# Changing an antibody Fv against a gammaproteobacterial ferredoxin

The starting design was an antibody Fv set against a largely helical face of a ferredoxin from Gammaproteobacteria.

Target sequence: MTHHSAEHRSPEMNECIDNCTRCHAICLETISYCLSKGGKHAEPSHIALMSVCADICATSADAMLRGAEVHQYTCGACAEVCRKCADHCASMGEDAEMQRCADICRRCADTCARMAA

Starting design: VH: DVKLQESGGGSVKLGGSLKLSCVVSGFTFSGSVMSWVRQTPEKRLELVAVINPNGDSTYYPDNVKGRFTISRDNAENTLYLQMSSLKSEDTALYYCARRKNGRLEIDYWGQGTSVTVSS VL: DIQLTQSPASLAVSLGQRATISCRASQSVTNTVENYLHWYQHKPGQPPKLLIKYASELQSGVPARFSGSGSGTDFTLNIHPVEEEDTATYYCQHVYSNPRTFGGGTKLEIK

This is the structural model for those sequences.
Amino acid sequence: MTHHSAEHRSPEMNECIDNCTRCHAICLETISYCLSKGGKHAEPSHIALMSVCADICATSADAMLRGAEVHQYTCGACAEVCRKCADHCASMGEDAEMQRCADICRRCADTCARMAA
Amino acid sequence: DVKLQESGGGSVKLGGSLKLSCVVSGFTFSGSVMSWVRQTPEKRLELVAVINPNGDSTYYPDNVKGRFTISRDNAENTLYLQMSSLKSEDTALYYCARRKNGRLEIDYWGQGTSVTVSS
Amino acid sequence: DIQLTQSPASLAVSLGQRATISCRASQSVTNTVENYLHWYQHKPGQPPKLLIKYASELQSGVPARFSGSGSGTDFTLNIHPVEEEDTATYYCQHVYSNPRTFGGGTKLEIK
Repeated sequence: MTHHSAEHRSPEMNECIDNCTRCHAICLETISYCLSKGGKHAEPSHIALMSVCADICATSADAMLRGAEVHQYTCGACAEVCRKCADHCASMGEDAEMQRCADICRRCADTCARMAA
Repeated sequence: DVKLQESGGGSVKLGGSLKLSCVVSGFTFSGSVMSWVRQTPEKRLELVAVINPNGDSTYYPDNVKGRFTISRDNAENTLYLQMSSLKSEDTALYYCARRKNGRLEIDYWGQGTSVTVSS
Repeated sequence: DIQLTQSPASLAVSLGQRATISCRASQSVTNTVENYLHWYQHKPGQPPKLLIKYASELQSGVPARFSGSGSGTDFTLNIHPVEEEDTATYYCQHVYSNPRTFGGGTKLEIK
């Protein structure tokens, strides 16, 4: 029986897990920032997108960590949601919090797309 | 091959104006965040302007805000920096710089164009 | 504004030895998810080049003799073994907040 640990996963999958974990965390923190800032940052569709992004990132990391052999499906969804989240966060200007969120969401989308292939 | 080619530098008097250009090739310009970074005579690097892919969002640090305007022409693959009310501290080598949309690292730089502001 | 102080300002290293360059931030450029510090190489007559992202991640195509480490306020670029072609000025940049400032640079010479 093969144990599912970092040593048994490819470096590429471990990077994807790390990015998903980071993206999950930053999306949650950024939602709080956006709600406190108000205005366009607190728009319901924006908050909803970040919320879904946080959830799919956590689910994608879990699937890879568990070795569930369904990660290509969860990573596929994560890649698309994170791409949309990154685009939206980046579109809000050079606000440092939004740009840091866009950055990790973009990195997560890229690694998830490779894992879904 | 990614190429960024700056032009338009030169000598200008205090309070004057100058417009820099950067023509790019080898990547999808309209999908990139573009920046101007300058290197002072003391060899310090400073980010002076940022513009998003479609041109509707910009950033300037306080020391150039109101004096510099970054713009882009996506049809001509060209980035611009309009500088006005120039000061001696604006003397520098000005680089065109590229980031992928959403990313924070500058992954390509041009060769730079020199601006000298003299009294 | 976050200031980055690089040390030393210049450094001469024998071929094949180790070069160590320090970057210190006036406040943390690290959050719960990432180190927001990058390293660039600027060789004479060439455009600057990205070397290291997020304190320690090598950019594609950068030789493994370059490495980075650190978190919070203290960061290090190491070059080992140093080669002739490494003659350049090295800059750190934080991208944590605006303005995204650069360190003052460290000039490396091969003696």

Residues are numbered sequentially along each chain. The heavy-chain CDR-H3 loop lay along the target helix bearing Q99, R100, D103, R106 and R107. Light-chain CDR-L1 reached target R22, I26 and E29, and both chains touched E94 in a target loop.

All structures and changes in binding described here were computed, not measured in a laboratory. Each trial was built on the best design so far, called the incumbent, and compared with it.

## Trial 1: heavy-chain G102L and light-chain R100M

Heavy-chain G102 shared a backbone-to-backbone hydrogen bond with target D103, and light-chain R100 formed a salt bridge with target E94. In terms of predicted binding, the pair was a large step backward from the starting design.

The variant could not be placed reliably on the target. Leucine may have crowded a close backbone approach, and methionine cannot form a salt bridge, but either change could have been responsible.

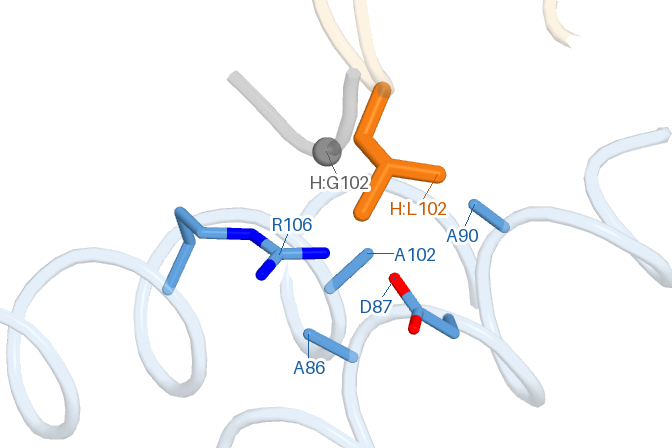
Heavy-chain G102L is shown with the old residue in gray, the new in orange, and target residues including D87, A102 and R106 in blue. In every panel, a dashed line is a polar contact in that particular model; some don't hold up in repeat predictions, and the text doesn't count them.

## Trial 2: heavy-chain N101Y and light-chain N31D

Heavy-chain N101 hydrogen-bonded through its backbone to target R106, while light-chain N31 only grazed target I26 and R100. Predicted binding went up, and both changes were carried forward.

The tyrosine kept the backbone bond, rested against target A90 and hydrogen-bonded to the backbone of target S91. The aspartate formed a salt bridge with target R100. Either the added surface or the complementary charge could have helped.

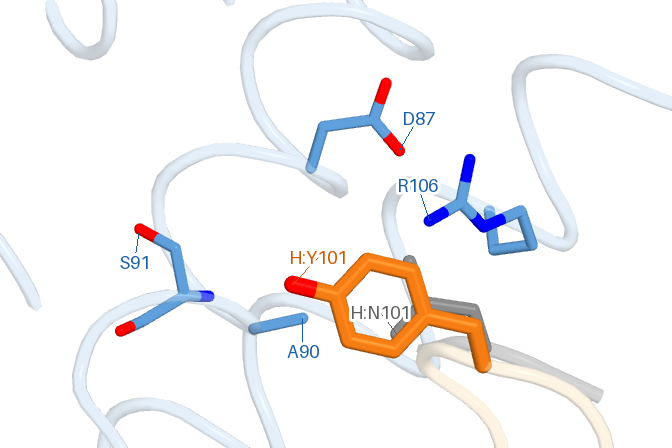
Heavy-chain N101Y is shown with target D87, A90, S91 and R106.

## Trial 3: heavy-chain V50P and light-chain S56K

Heavy-chain V50, in CDR-H2, brushed target E94, and light-chain S56, in CDR-L2, had no lasting contact. What these changes did to modelled binding was strengthen it, and both joined the incumbent.

Neither new residue touched the target consistently, so the contacts did not explain the gain.

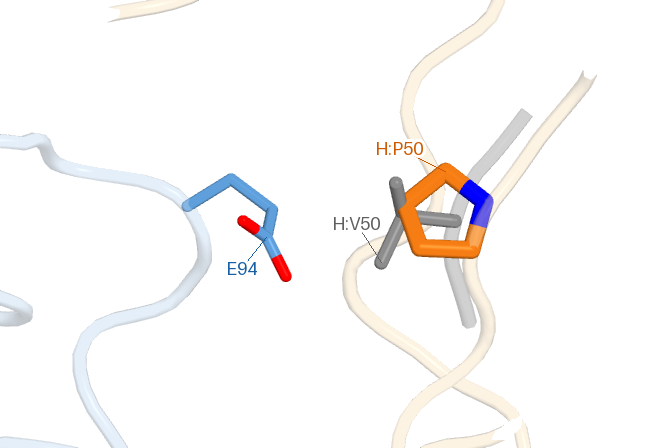
Heavy-chain V50P is shown with target E94.

## Trial 4: heavy-chain Y101N

This reversion removed the tyrosine that touched target A90, S91 and R106. For predicted binding, it was a step backward from the incumbent, so tyrosine stayed.

Asparagine kept only the backbone bond to target R106, and new contacts elsewhere with target E94 did not compensate. Made alone, this change isolated the tyrosine's value, which probably came from its reach toward target A90 and S91.

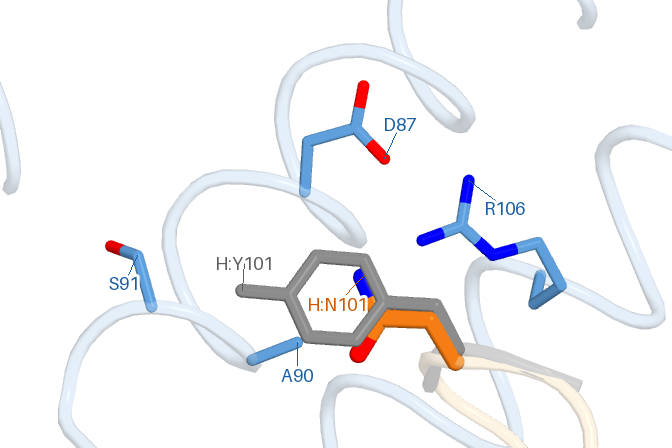
Heavy-chain Y101N is shown with target D87, A90, S91 and R106.

## Trial 5: heavy-chain L104H and light-chain V33W

Heavy-chain L104 lay against target R100 and D103, its backbone hydrogen-bonded to the latter. Light-chain V33 nestled among target R22, I26 and I104, with a backbone bond to R22. Computed binding fell sharply, and the incumbent stood.

No dependable bound arrangement emerged. The polar histidine or the bulky tryptophan may have fitted poorly where an aliphatic side chain had sat.

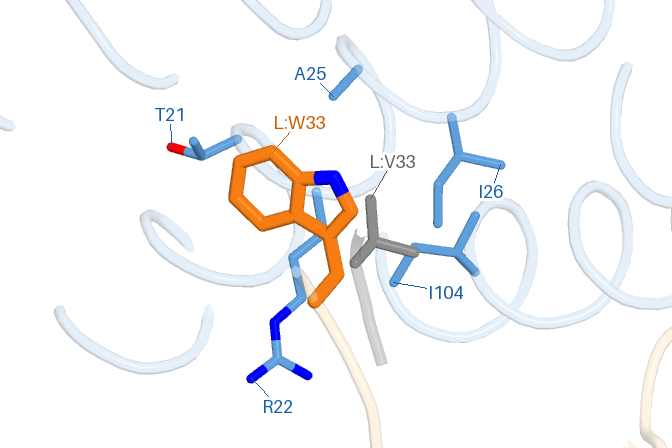
Light-chain V33W is shown with target R22, A25, I26 and I104.

## Trial 6: heavy-chain L104F and light-chain Y36N

Heavy-chain L104 contacted target R100 and D103, and light-chain Y36 leaned on the same arginine. The pair was predicted to weaken binding greatly and was dropped.

Again the antibody's placement was uncertain. Phenylalanine may have been too rigid for the leucine's space, or asparagine too small to replace a ring.

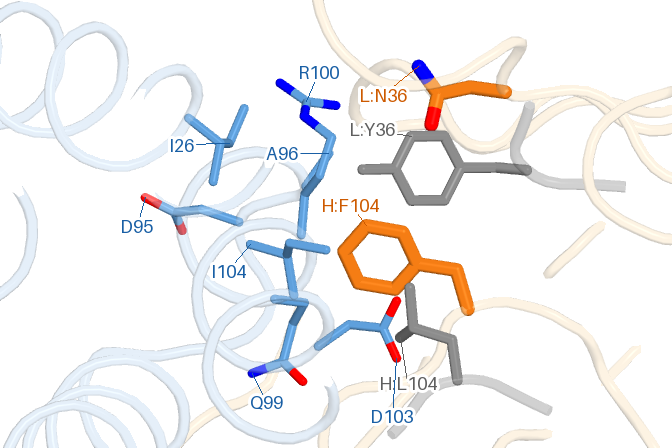
Heavy-chain L104F and light-chain Y36N are shown with target residues including Q99, R100, D103 and I104.

## Trial 7: heavy-chain G102N and light-chain V33W

Heavy-chain G102 met the backbone of target D103, and light-chain V33 touched target R22, I26 and I104. In terms of expected binding, this was a large step backward, and neither change was kept.

The asparagine retained the backbone bond and added contacts, including a hydrogen bond to target D87, but neighboring heavy-chain Y101 lost its bond to target R106. The tryptophan touched only target A25. The new contacts apparently could not replace those lost, though the two changes were not separated.

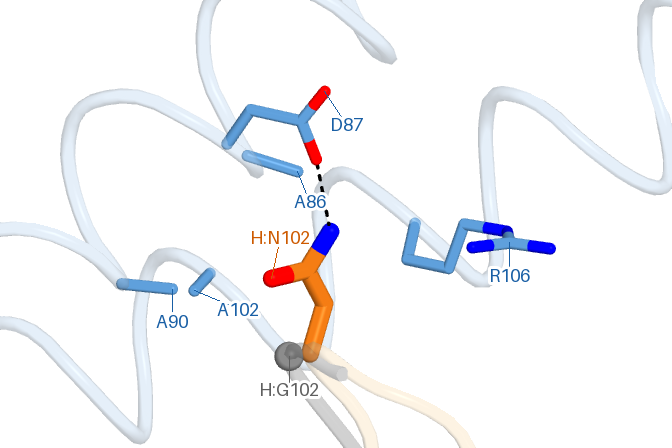
Heavy-chain G102N is shown with target A86, D87, A102 and R106.

## Trial 8: light-chain Y36Q

Light-chain Y36, in CDR-L1, rested against target R100. With glutamine there, predicted binding dropped steeply, leaving the incumbent in place.

Glutamine still touched that arginine, but the backbone bonds from heavy-chain L104 to target D103 and from light-chain V33 to target R22 disappeared. A broad ring here may have helped seat both loops.

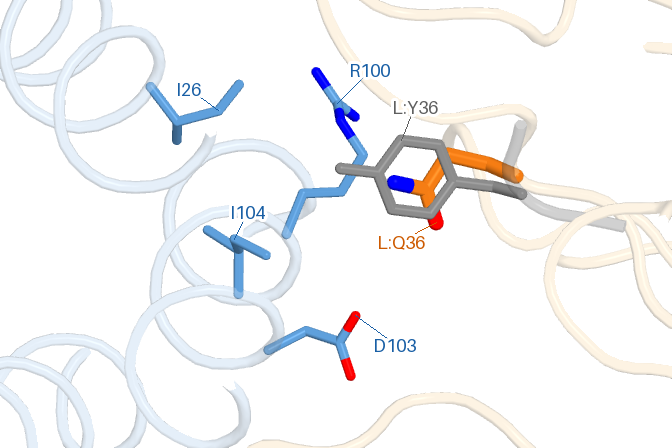
Light-chain Y36Q is shown with target I26, R100, D103 and I104.

## Trial 9: heavy-chain Y101R

Heavy-chain Y101 contacted target A90, S91 and R106. What arginine did to modelled binding was weaken it severely, and it was discarded.

The tyrosine's contacts vanished, a positive charge sat near target R106, and heavy-chain L104 lost its bond to target D103. Repulsion plausibly explained why arginine fared worse than neutral asparagine.

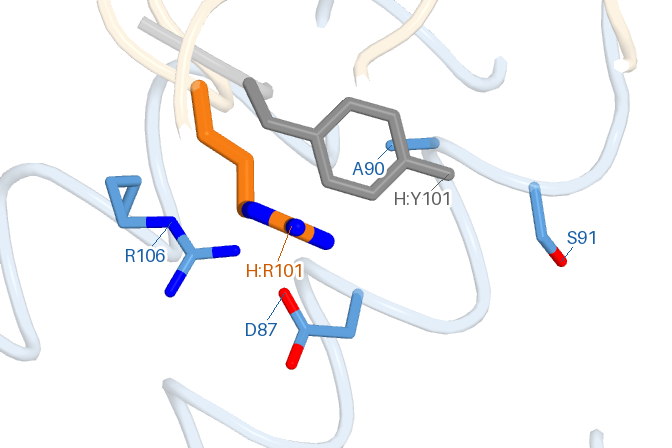
Heavy-chain Y101R is shown with target D87, A90, S91 and R106.

## Trial 10: light-chain Y36W

Tryptophan replaced the tyrosine lying against target R100. In terms of predicted binding, this was an improvement, and the variant became the incumbent.

The larger ring kept that contact and extended to target D103 and I104. Together with the glutamine result, this suggested that the site rewarded a broad aromatic surface against the helix.

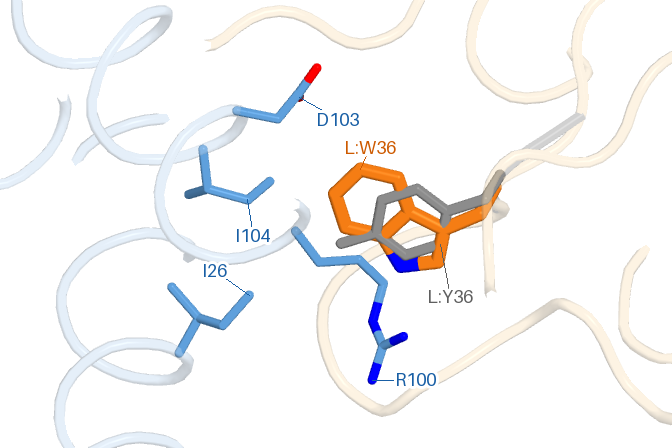
Light-chain Y36W is shown with target I26, R100, D103 and I104.

## Trial 11: light-chain Y96H

Light-chain Y96, in CDR-L3, pressed against target R100 and hydrogen-bonded to it through the backbone. Computed binding stayed about level, so tyrosine remained.

Histidine preserved both interactions, suggesting that a smaller ring sufficed and the hydroxyl mattered little.

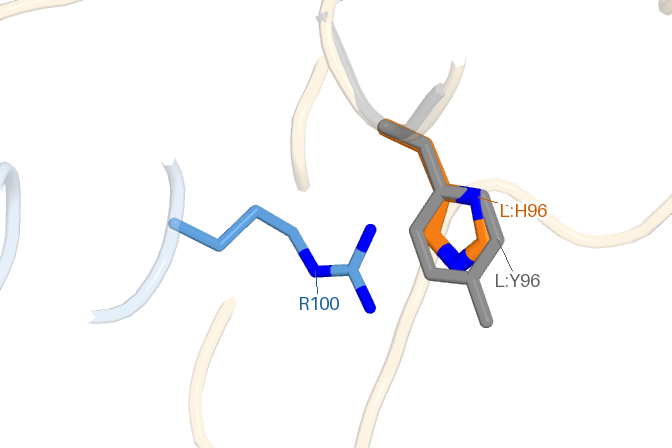
Light-chain Y96H is shown with target R100.

## Trial 12: light-chain Y96D

Aspartate replaced the same tyrosine beside target R100. Its effect on predicted binding was to weaken it, and the incumbent held.

The backbone bond survived and a salt bridge to the arginine appeared, but the packing was lost. A ring was probably worth more here than a charge pair, which must pay to shed water.

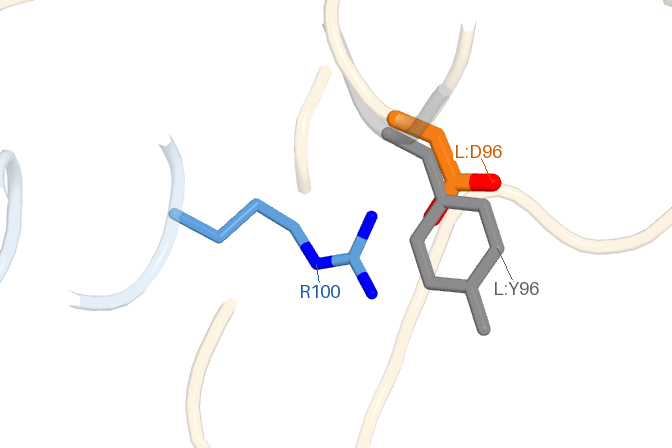
Light-chain Y96D is shown with target R100.

## Trial 13: light-chain Y54R and E57Q

Light-chain Y54 hydrogen-bonded to target D103 and lay against it and R107. Light-chain E57 sat near the similarly charged target E15. For modelled binding, the pair was a large step backward and was not kept.

Glutamine removed one like-charge pairing, but arginine created another with target R107 and lost the contacts with D103. Heavy-chain L104 also let go of that aspartate. Disruption there seemed the likelier cause, although neither change was tested alone.

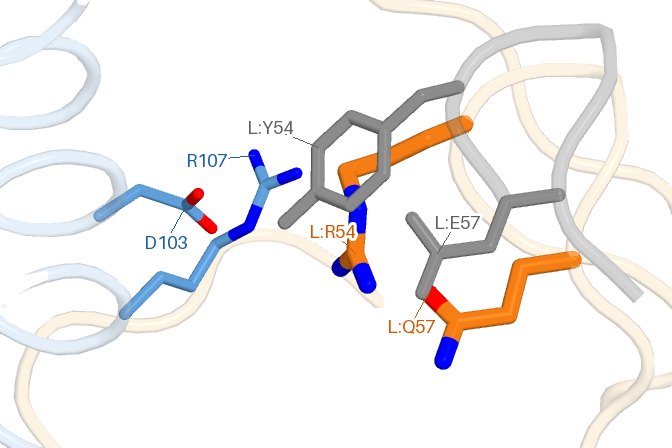
Light-chain Y54R and E57Q are shown with target D103 and R107.

## Trial 14: heavy-chain Y59R and light-chain Y96W

Heavy-chain Y59 rested on target E94, and light-chain Y96 on target R100. Predicted binding stayed roughly where it was, and the incumbent was retained.

Both replacements kept the old contacts, with arginine forming no salt bridge to target E94. Elsewhere, heavy-chain R103 gained packing against target D103, while light-chain D31 lost its salt bridge to target R100. These effects may have cancelled.

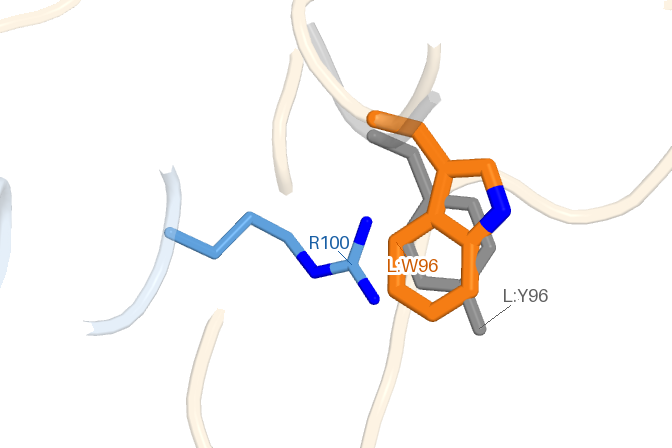
Light-chain Y96W is shown with target R100.

## The design with heavy-chain V50P and N101Y and light-chain N31D, Y36W and S56K

The best design came from trial 10 and was predicted to bind far better than the start, with a confidently modelled interface.

Final design: VH: DVKLQESGGGSVKLGGSLKLSCVVSGFTFSGSVMSWVRQTPEKRLELVAPINPNGDSTYYPDNVKGRFTISRDNAENTLYLQMSSLKSEDTALYYCARRKYGRLEIDYWGQGTSVTVSS VL: DIQLTQSPASLAVSLGQRATISCRASQSVTDTVENWLHWYQHKPGQPPKLLIKYAKELQSGVPARFSGSGSGTDFTLNIHPVEEEDTATYYCQHVYSNPRTFGGGTKLEIK

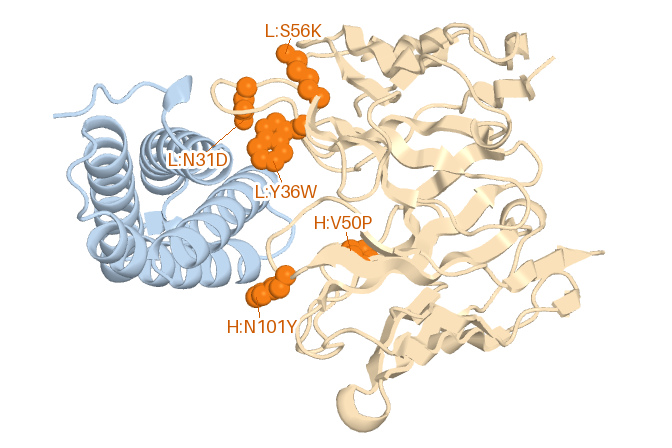
The final complex is shown with the target in pale blue, the binder in pale orange, and side chains that differ from the start as orange spheres.

## What this target wanted from a binder

The predictions favored aromatic side chains around the target helix spanning R100 to R107. The clearest evidence supported tryptophan at light-chain 36 and tyrosine at heavy-chain 101, which also reached target A90. Light-chain 96 accepted each ring tried.

Paired changes gave less certain support for glycine at heavy-chain 102, aliphatic residues at heavy-chain 104 and light-chain 33, tyrosine at light-chain 54, and aspartate at light-chain 31 facing target R100. Heavy-chain P50 and light-chain K56 were favored together, for no evident reason.

The predictions argued against new positive charges beside target R106 or R107, and against trading rings beside target R100 for smaller, non-aromatic polar groups. They favored preserving the backbone hydrogen bonds to target R22, D103 and R106, since losses among these repeatedly accompanied large predicted setbacks, even when new contacts formed.